Mutating a minibinder against an archaeal ASCH domain

The site on this ASCH domain-containing protein from Euryarchaeota mixes positively charged lysines, nonpolar methionine and tryptophan side chains, and exposed backbone groups. A binder has to cover the nonpolar surface while replacing the hydrogen bonds that nearby polar groups would otherwise make with water. Every structure and outcome here comes from computational prediction, and nothing is measured at the bench.

Target sequence: MKGLIVRQPYAKWIVEGKKSWEIRKMPTKIRGKIVIISEKKALGTVEIVDVLGPFTPEELSKHENKHLASYEFLKRYSNGKKLYAWVLANPQKFENPIDVEIPNGAQIWVNLRGFTL

Starting minibinder, 72 residues: SMKEEIAEMIDGFDAQDVFEYIQQVYYDNELNAEEMGVVLQIVLDIAKVEEGYSDEQLAKLTEFFKNLVENN

This is the structural model for those sequences.
Amino acid sequence: MKGLIVRQPYAKWIVEGKKSWEIRKMPTKIRGKIVIISEKKALGTVEIVDVLGPFTPEELSKHENKHLASYEFLKRYSNGKKLYAWVLANPQKFENPIDVEIPNGAQIWVNLRGFTL
Amino acid sequence: SMKEEIAEMIDGFDAQDVFEYIQQVYYDNELNAEEMGVVLQIVLDIAKVEEGYSDEQLAKLTEFFKNLVENN
Repeated sequence: MKGLIVRQPYAKWIVEGKKSWEIRKMPTKIRGKIVIISEKKALGTVEIVDVLGPFTPEELSKHENKHLASYEFLKRYSNGKKLYAWVLANPQKFENPIDVEIPNGAQIWVNLRGFTL
Repeated sequence: SMKEEIAEMIDGFDAQDVFEYIQQVYYDNELNAEEMGVVLQIVLDIAKVEEGYSDEQLAKLTEFFKNLVENN
């Protein structure tokens, strides 16, 4: 099972279903169910169903209801580059967050071997 | 080409973004160590020649790659 590392509060908002677009500097080919990880805890699952973009921060500001990131955050995060929206569906929040081990140097993705739902 | 696609993607990336890109390519394509070695060499060449990375930054990228492949 693949885990996606997401900073708070965005990780919480994803598993709660409030944030349906995860904004990243690059697209992904990964589709289907992933675990959302923040601060070494698995918070729930979500499905990547599509990738949209590239977008400017200005273009993304028109979709703030989906990604929940301010225009000012997007401008700073992008650093002059265009961004991609990873479209998320079917969020499932765990009743209790699950502690996970994150390998040193893990950046975005983690393989959660033996993790079952 | 793959080299041109990689160059366009990482143009203007800082070192952290390049680390994230390498990991993204690895997970997107489920590459083996040999296949990732080709990608790493392209990234190192671009980083050194076009982005002006220091020898220390290039060594950190190489170490990150080794850990990624060896621990997955």

The binder meets the target mainly through helix 2, with further contacts from the flanking loops, helix 4 and the C-terminus. All mutations are in the binder, and each variant is made from, and compared with, the best design so far.

Gln24His comes out behind in the prediction and is dropped. From helix 2, the glutamine rests against target Met26, Trp86 and Trp109 and hydrogen-bonds to Thr28 and Trp109. Histidine still touches Met26 and Trp86, but trades those bonds for one to the target's Pro27 backbone. Binder Tyr27 also loses its bond to the target's Asn111 backbone. The rigid ring seems a poor substitute for a flexible amide.

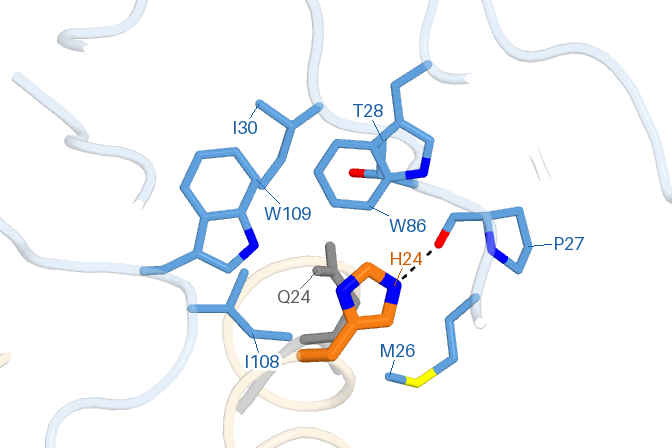
Gln24His near target Met26, Thr28 and Trp109, with the old side chain in gray, the new one in orange and target residues in blue. Dashes in these pictures mark polar contacts in a single prediction; the text goes by what most predictions agree on, which may be fewer bonds.

Phe64Asp is about level in silico and is not carried forward. The phenylalanine, in helix 4, lies against target Gly105 and Gln107, whereas aspartate finds no lasting partner. Contacts along helix 2 are both gained and lost. The ring's packing appears dispensable.

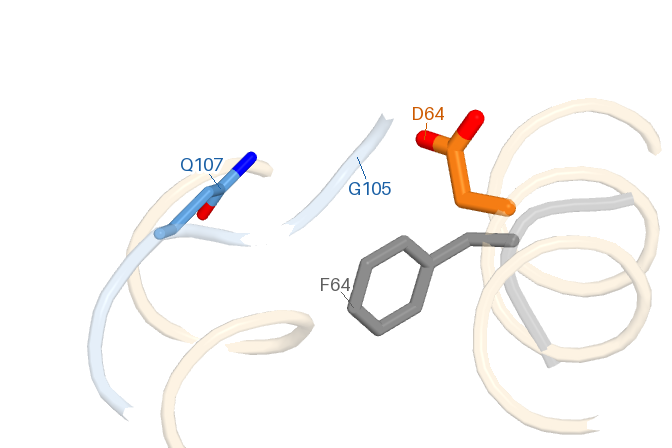
Phe64Asp beside target Gly105 and Gln107.

Gln23Asn, Asp28Glu and Phe64Arg together underperform in silico. In helix 2, Gln23 bonds to the target backbone at Gln107, Ile108 and Trp109, while Asn23 bonds at Gly105 instead. Glu28 keeps the aspartate's bonds to target Thr28 and Lys29, and Arg64 only grazes target Gln107. Binder Gln24 loses its bonds to target Thr28 and Trp109, which may matter, but no single mutation can be blamed.

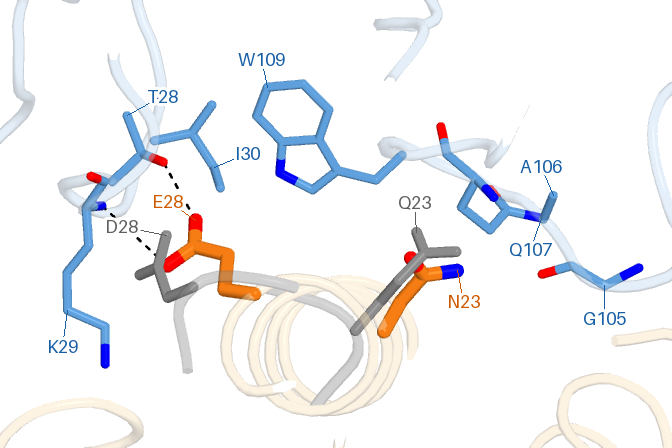
Asp28Glu and Gln23Asn with target Thr28, Lys29, Gly105 and Gln107.

Gln24Tyr is far inferior by the score. The glutamine fits among target Met26, Thr28, Trp86 and Trp109, but with tyrosine the binder cannot be placed reliably. The large ring probably does not fit this space, though there are no new contacts to confirm it.

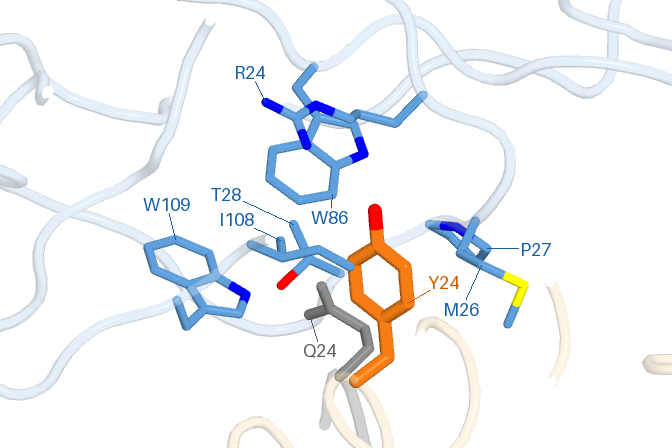
Gln24Tyr among target Met26, Thr28, Trp86 and Trp109.

Combining Met9Phe, Phe13Tyr and Asn72Gly is expected to hurt greatly, so the starting design stands. In helix 1, Phe9 settles against target Met26, which the methionine only skims. Loop residue 13 loses its own contact with Met26 and keeps target Lys81. At the C-terminus, Asn72's bonds to target Asn111 and Arg113 give way to a bond from the glycine backbone to Asn111. These modest shifts do not readily explain so large a drop.

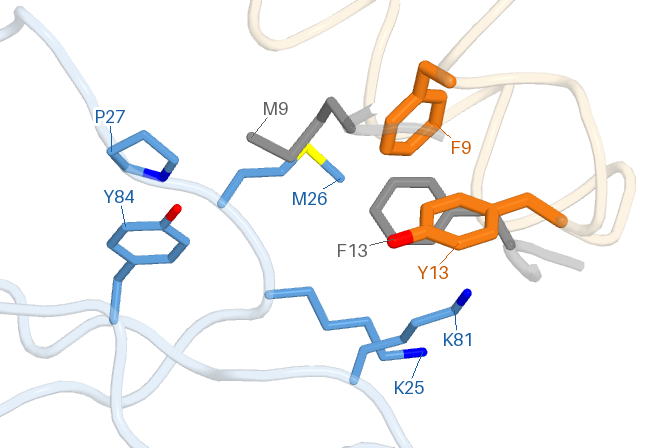
Phe13Tyr and Met9Phe near target Met26 and Lys81.

The variant with Phe19Lys, Tyr27Phe and Asn29Tyr, all in helix 2, comes out ahead in the prediction and becomes the best design so far. Lys19 largely gives up the phenylalanine's contact with target Gln107. Phe27 loses the tyrosine's bond to the target's Asn111 backbone but still nestles against Lys2, Trp109, Val110 and Asn111. Tyr29 leans on target Lys29 where asparagine made a hydrogen bond, and a ring can suit lysine's long hydrocarbon stem. The gain belongs to the three as a set.

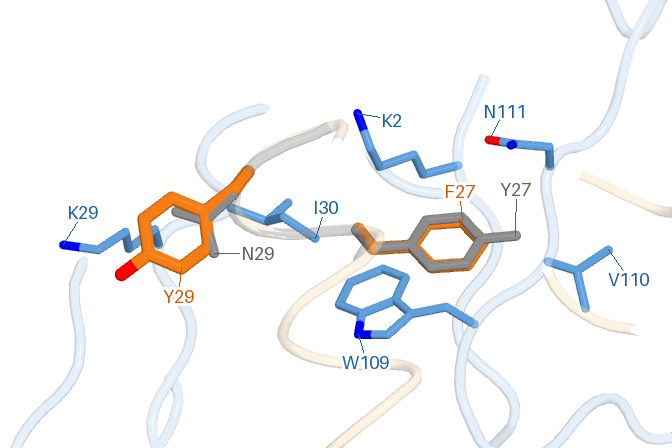
Tyr27Phe and Asn29Tyr with target Lys2, Lys29, Trp109 and Asn111.

Asp28Val falls far behind in the prediction. Near the end of helix 2, the aspartate hydrogen-bonds to target Thr28 and the Lys29 backbone. Valine can make neither bond and touches target Ile30 instead. That nonpolar contact apparently does not repay the loss of polar partners for the target loop.

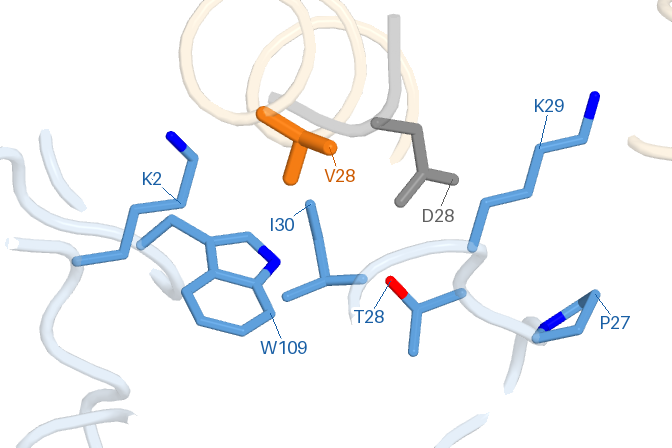
Asp28Val beside target Thr28, Lys29 and Ile30.

With Asp17Asn, Gln23Arg and Phe27Leu, the design underperforms by a wide margin in silico. No dependable arrangement of the complex emerges. The mutations remove the charge behind Asp17's salt bridge to target Lys25, the Gln23 amide that bonds to the target backbone, and the Phe27 ring beside target Trp109. Any of these could contribute.

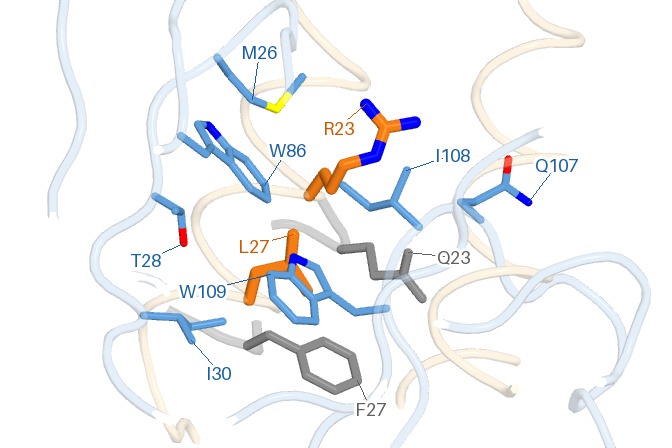
Phe27Leu and Gln23Arg, overlaid on the earlier design's pose, with target Gln107, Ile108 and Trp109.

Asp28Asn is much inferior by the score. Asparagine retains the bonds to target Thr28 and the Lys29 backbone, and adds one to the Ile30 backbone. Nearby, binder Gln23 and Gln24 stop packing against target Trp109, and Gln24 loses its bond to Thr28. Since asparagine is nearly the same shape as aspartate, the negative charge probably matters on this lysine-rich surface.

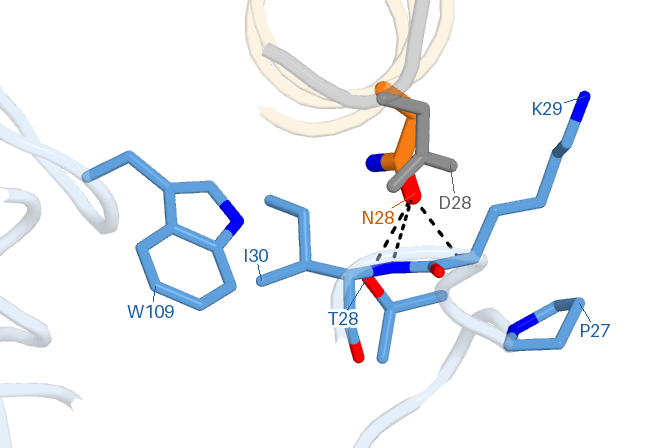
Asp28Asn with target Thr28, Lys29, Ile30 and Trp109.

Gln23Asn alone outperforms the best design so far in silico and is kept. The shorter amide still bonds to the target backbone at Gln107 and Trp109 and sits against Trp109. It gives up the bond to target Ile108, and binder Gln24 no longer packs against Trp109. The contacts do not explain the gain, though a shorter side chain may cost less to hold still. The earlier setback involving Asn23 thus likely reflects its companion mutations or the different background.

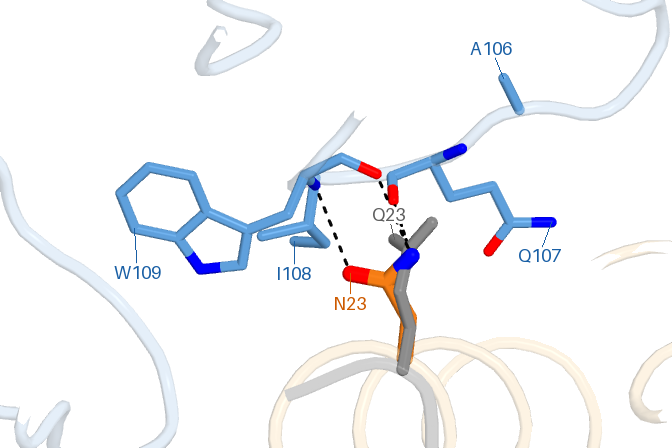
Gln23Asn along target Gln107, Ile108 and Trp109.

Glu20Pro, Asp28Ala and Phe64Gln together are expected to hurt severely. The binder has no trustworthy placement. Beforehand, Glu20 touches target Ile108, Asp28 bonds to target Thr28 and Lys29, and Phe64 makes only glancing contact. Proline may disrupt helix 2, and alanine cannot make the aspartate's bonds, but the effects cannot be separated.

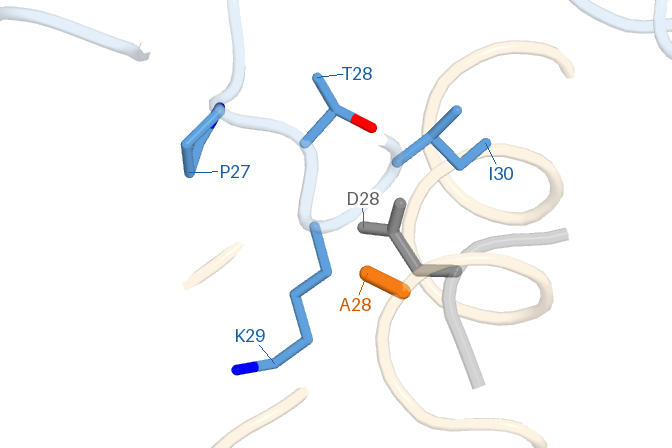
Asp28Ala, superimposed on the earlier design's pose, near target Thr28 and Lys29.

Gln24His, now next to Asn23, comes out behind in the prediction. Histidine keeps the bond to target Trp109 and adds packing there, but again exchanges the Thr28 bond for one to the Pro27 backbone. Binder Asn23 shifts a backbone bond from target Gln107 to Gly105, and binder Phe13 leaves target Met26. The extra packing does not seem to compensate.

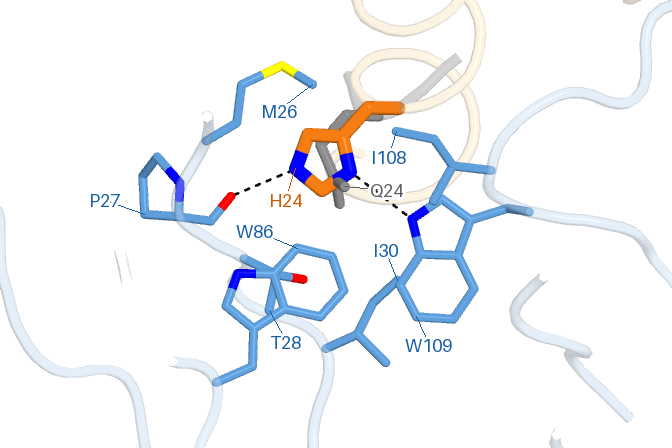
Gln24His among target Met26, Pro27, Thr28 and Trp109.

Glu20Gly is superior by the score and joins the best design so far. The glutamate in helix 2 lies against target Ile108, while glycine only brushes target Met26, Gln107 and Ile108. Glycine usually destabilizes a helix, and no new interaction accounts for the gain. Possibly it relieves crowding, or avoids holding a charge against a nonpolar patch.

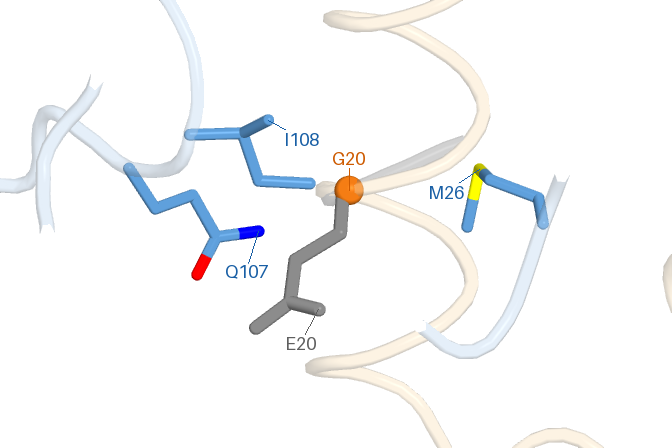
Glu20Gly facing target Met26, Gln107 and Ile108.

In the Gly20 background, Gln24His underperforms in silico. Histidine matches the glutamine's packing against target Met26, Thr28 and Trp86 and its bond to Trp109. As in both earlier backgrounds, however, it bonds to the target's Pro27 backbone in place of Thr28, and binder Phe13 loses touch with target Met26. These recurring changes are the likeliest explanation.

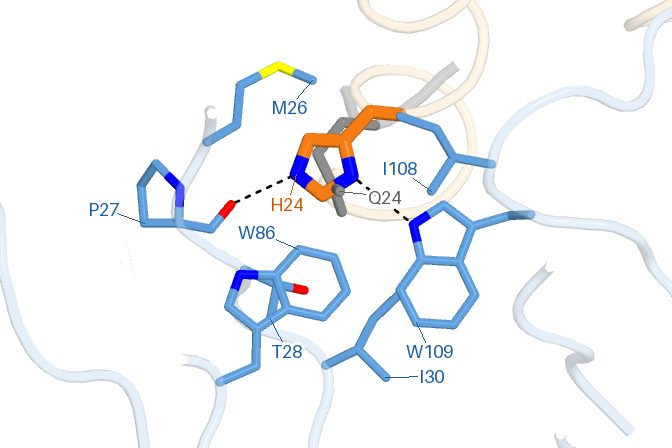
Gln24His with target Met26, Pro27, Thr28 and Trp86.

Phe64Arg by itself is expected to hurt and is set aside. Both side chains only skim target Gly105 and Gln107, but binder Gln16 loses a hydrogen bond to Gln107. Since aspartate is tolerated here in the starting design, the cause is more plausibly arginine's length or positive charge than the missing ring.

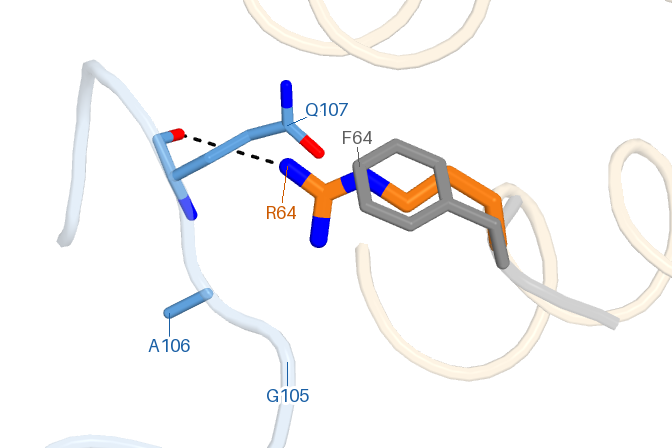
Phe64Arg near target Gly105, Ala106 and Gln107.

The combination of Glu8Trp, Phe27Asp and Asn72Ser lands far behind in the prediction. It yields no reliable model of the complex. Glu8 bonds to target Lys81 through its own backbone, and Asn72 uses its backbone for part of its hold on target Asn111 and Arg113, so those bonds might survive substitution. Replacing the well-packed Phe27 ring with a small acid is the natural suspect, but it is not isolated.

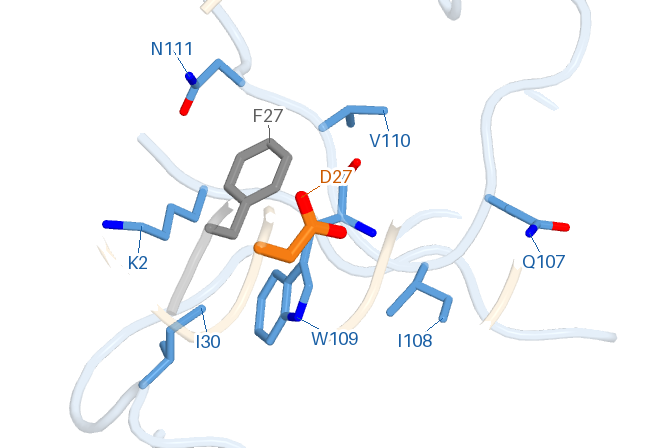
Phe27Asp, placed on the earlier design's pose, with target Lys2, Trp109, Val110 and Asn111.

Asp28Gln is inferior by the score and is not kept. Glutamine holds the bond to the target's Lys29 backbone and touches Ile30, but loses Thr28. Binder Gln24 also parts from target Trp86, and binder Tyr29 from target Lys29. As with valine and asparagine, the result is consistent with a preference for a short, charged side chain.

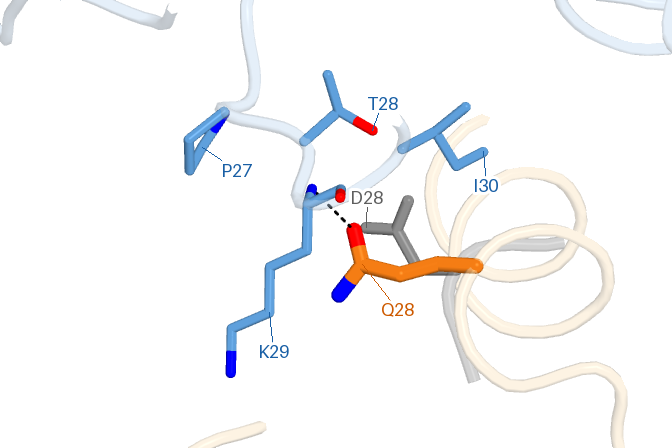
Asp28Gln beside target Thr28, Lys29 and Ile30.

The best design overall carries Phe19Lys, Glu20Gly, Gln23Asn, Tyr27Phe and Asn29Tyr. It comes out far ahead of the start in the prediction, and its interface is modelled with confidence.

Final sequence: SMKEEIAEMIDGFDAQDVKGYINQVYFDYELNAEEMGVVLQIVLDIAKVEEGYSDEQLAKLTEFFKNLVENN

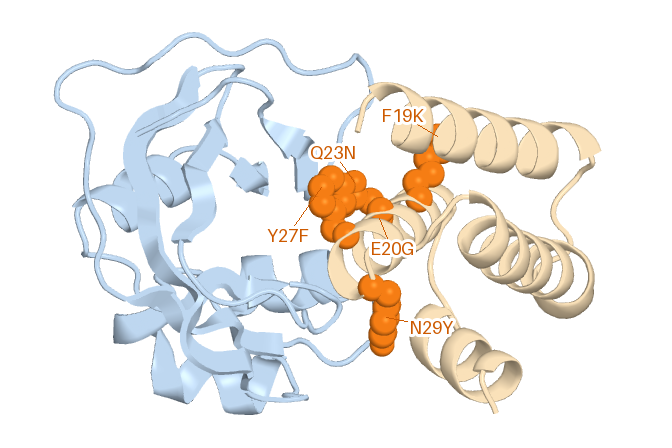
The final complex, with the target in pale blue, the binder in pale orange and side chains that differ from the start as orange spheres.

For this target, the predictions favor a helix that presents closely fitted polar groups next to an aromatic ring. The clearest preferences are binder Gln24, whose amide links target Thr28 and Trp109, and binder Asp28, a short acid bonding to target Thr28 and the Lys29 backbone. In the later designs, asparagine is preferred to glutamine at position 23 for reading the target backbone, and glycine to glutamate at position 20, opposite target Ile108. Binder Phe27 covers the target's Lys2 and its Trp109 to Asn111 strand, although the case for an aromatic there, and for Lys19 and Tyr29, rests on combined mutations. Binder Phe13 and Tyr21 against target Met26, and Asp17 paired with target Lys25, persist in the final model without being tested singly.

The predictions argue against histidine or tyrosine at binder position 24, neutral replacements at 28 even when they preserve the hydrogen bonds, and arginine at 64. More tentatively, they discourage proline within helix 2 and loss of the ring at 27. They favor side chains of suitable size and charge over those that simply touch more of the target.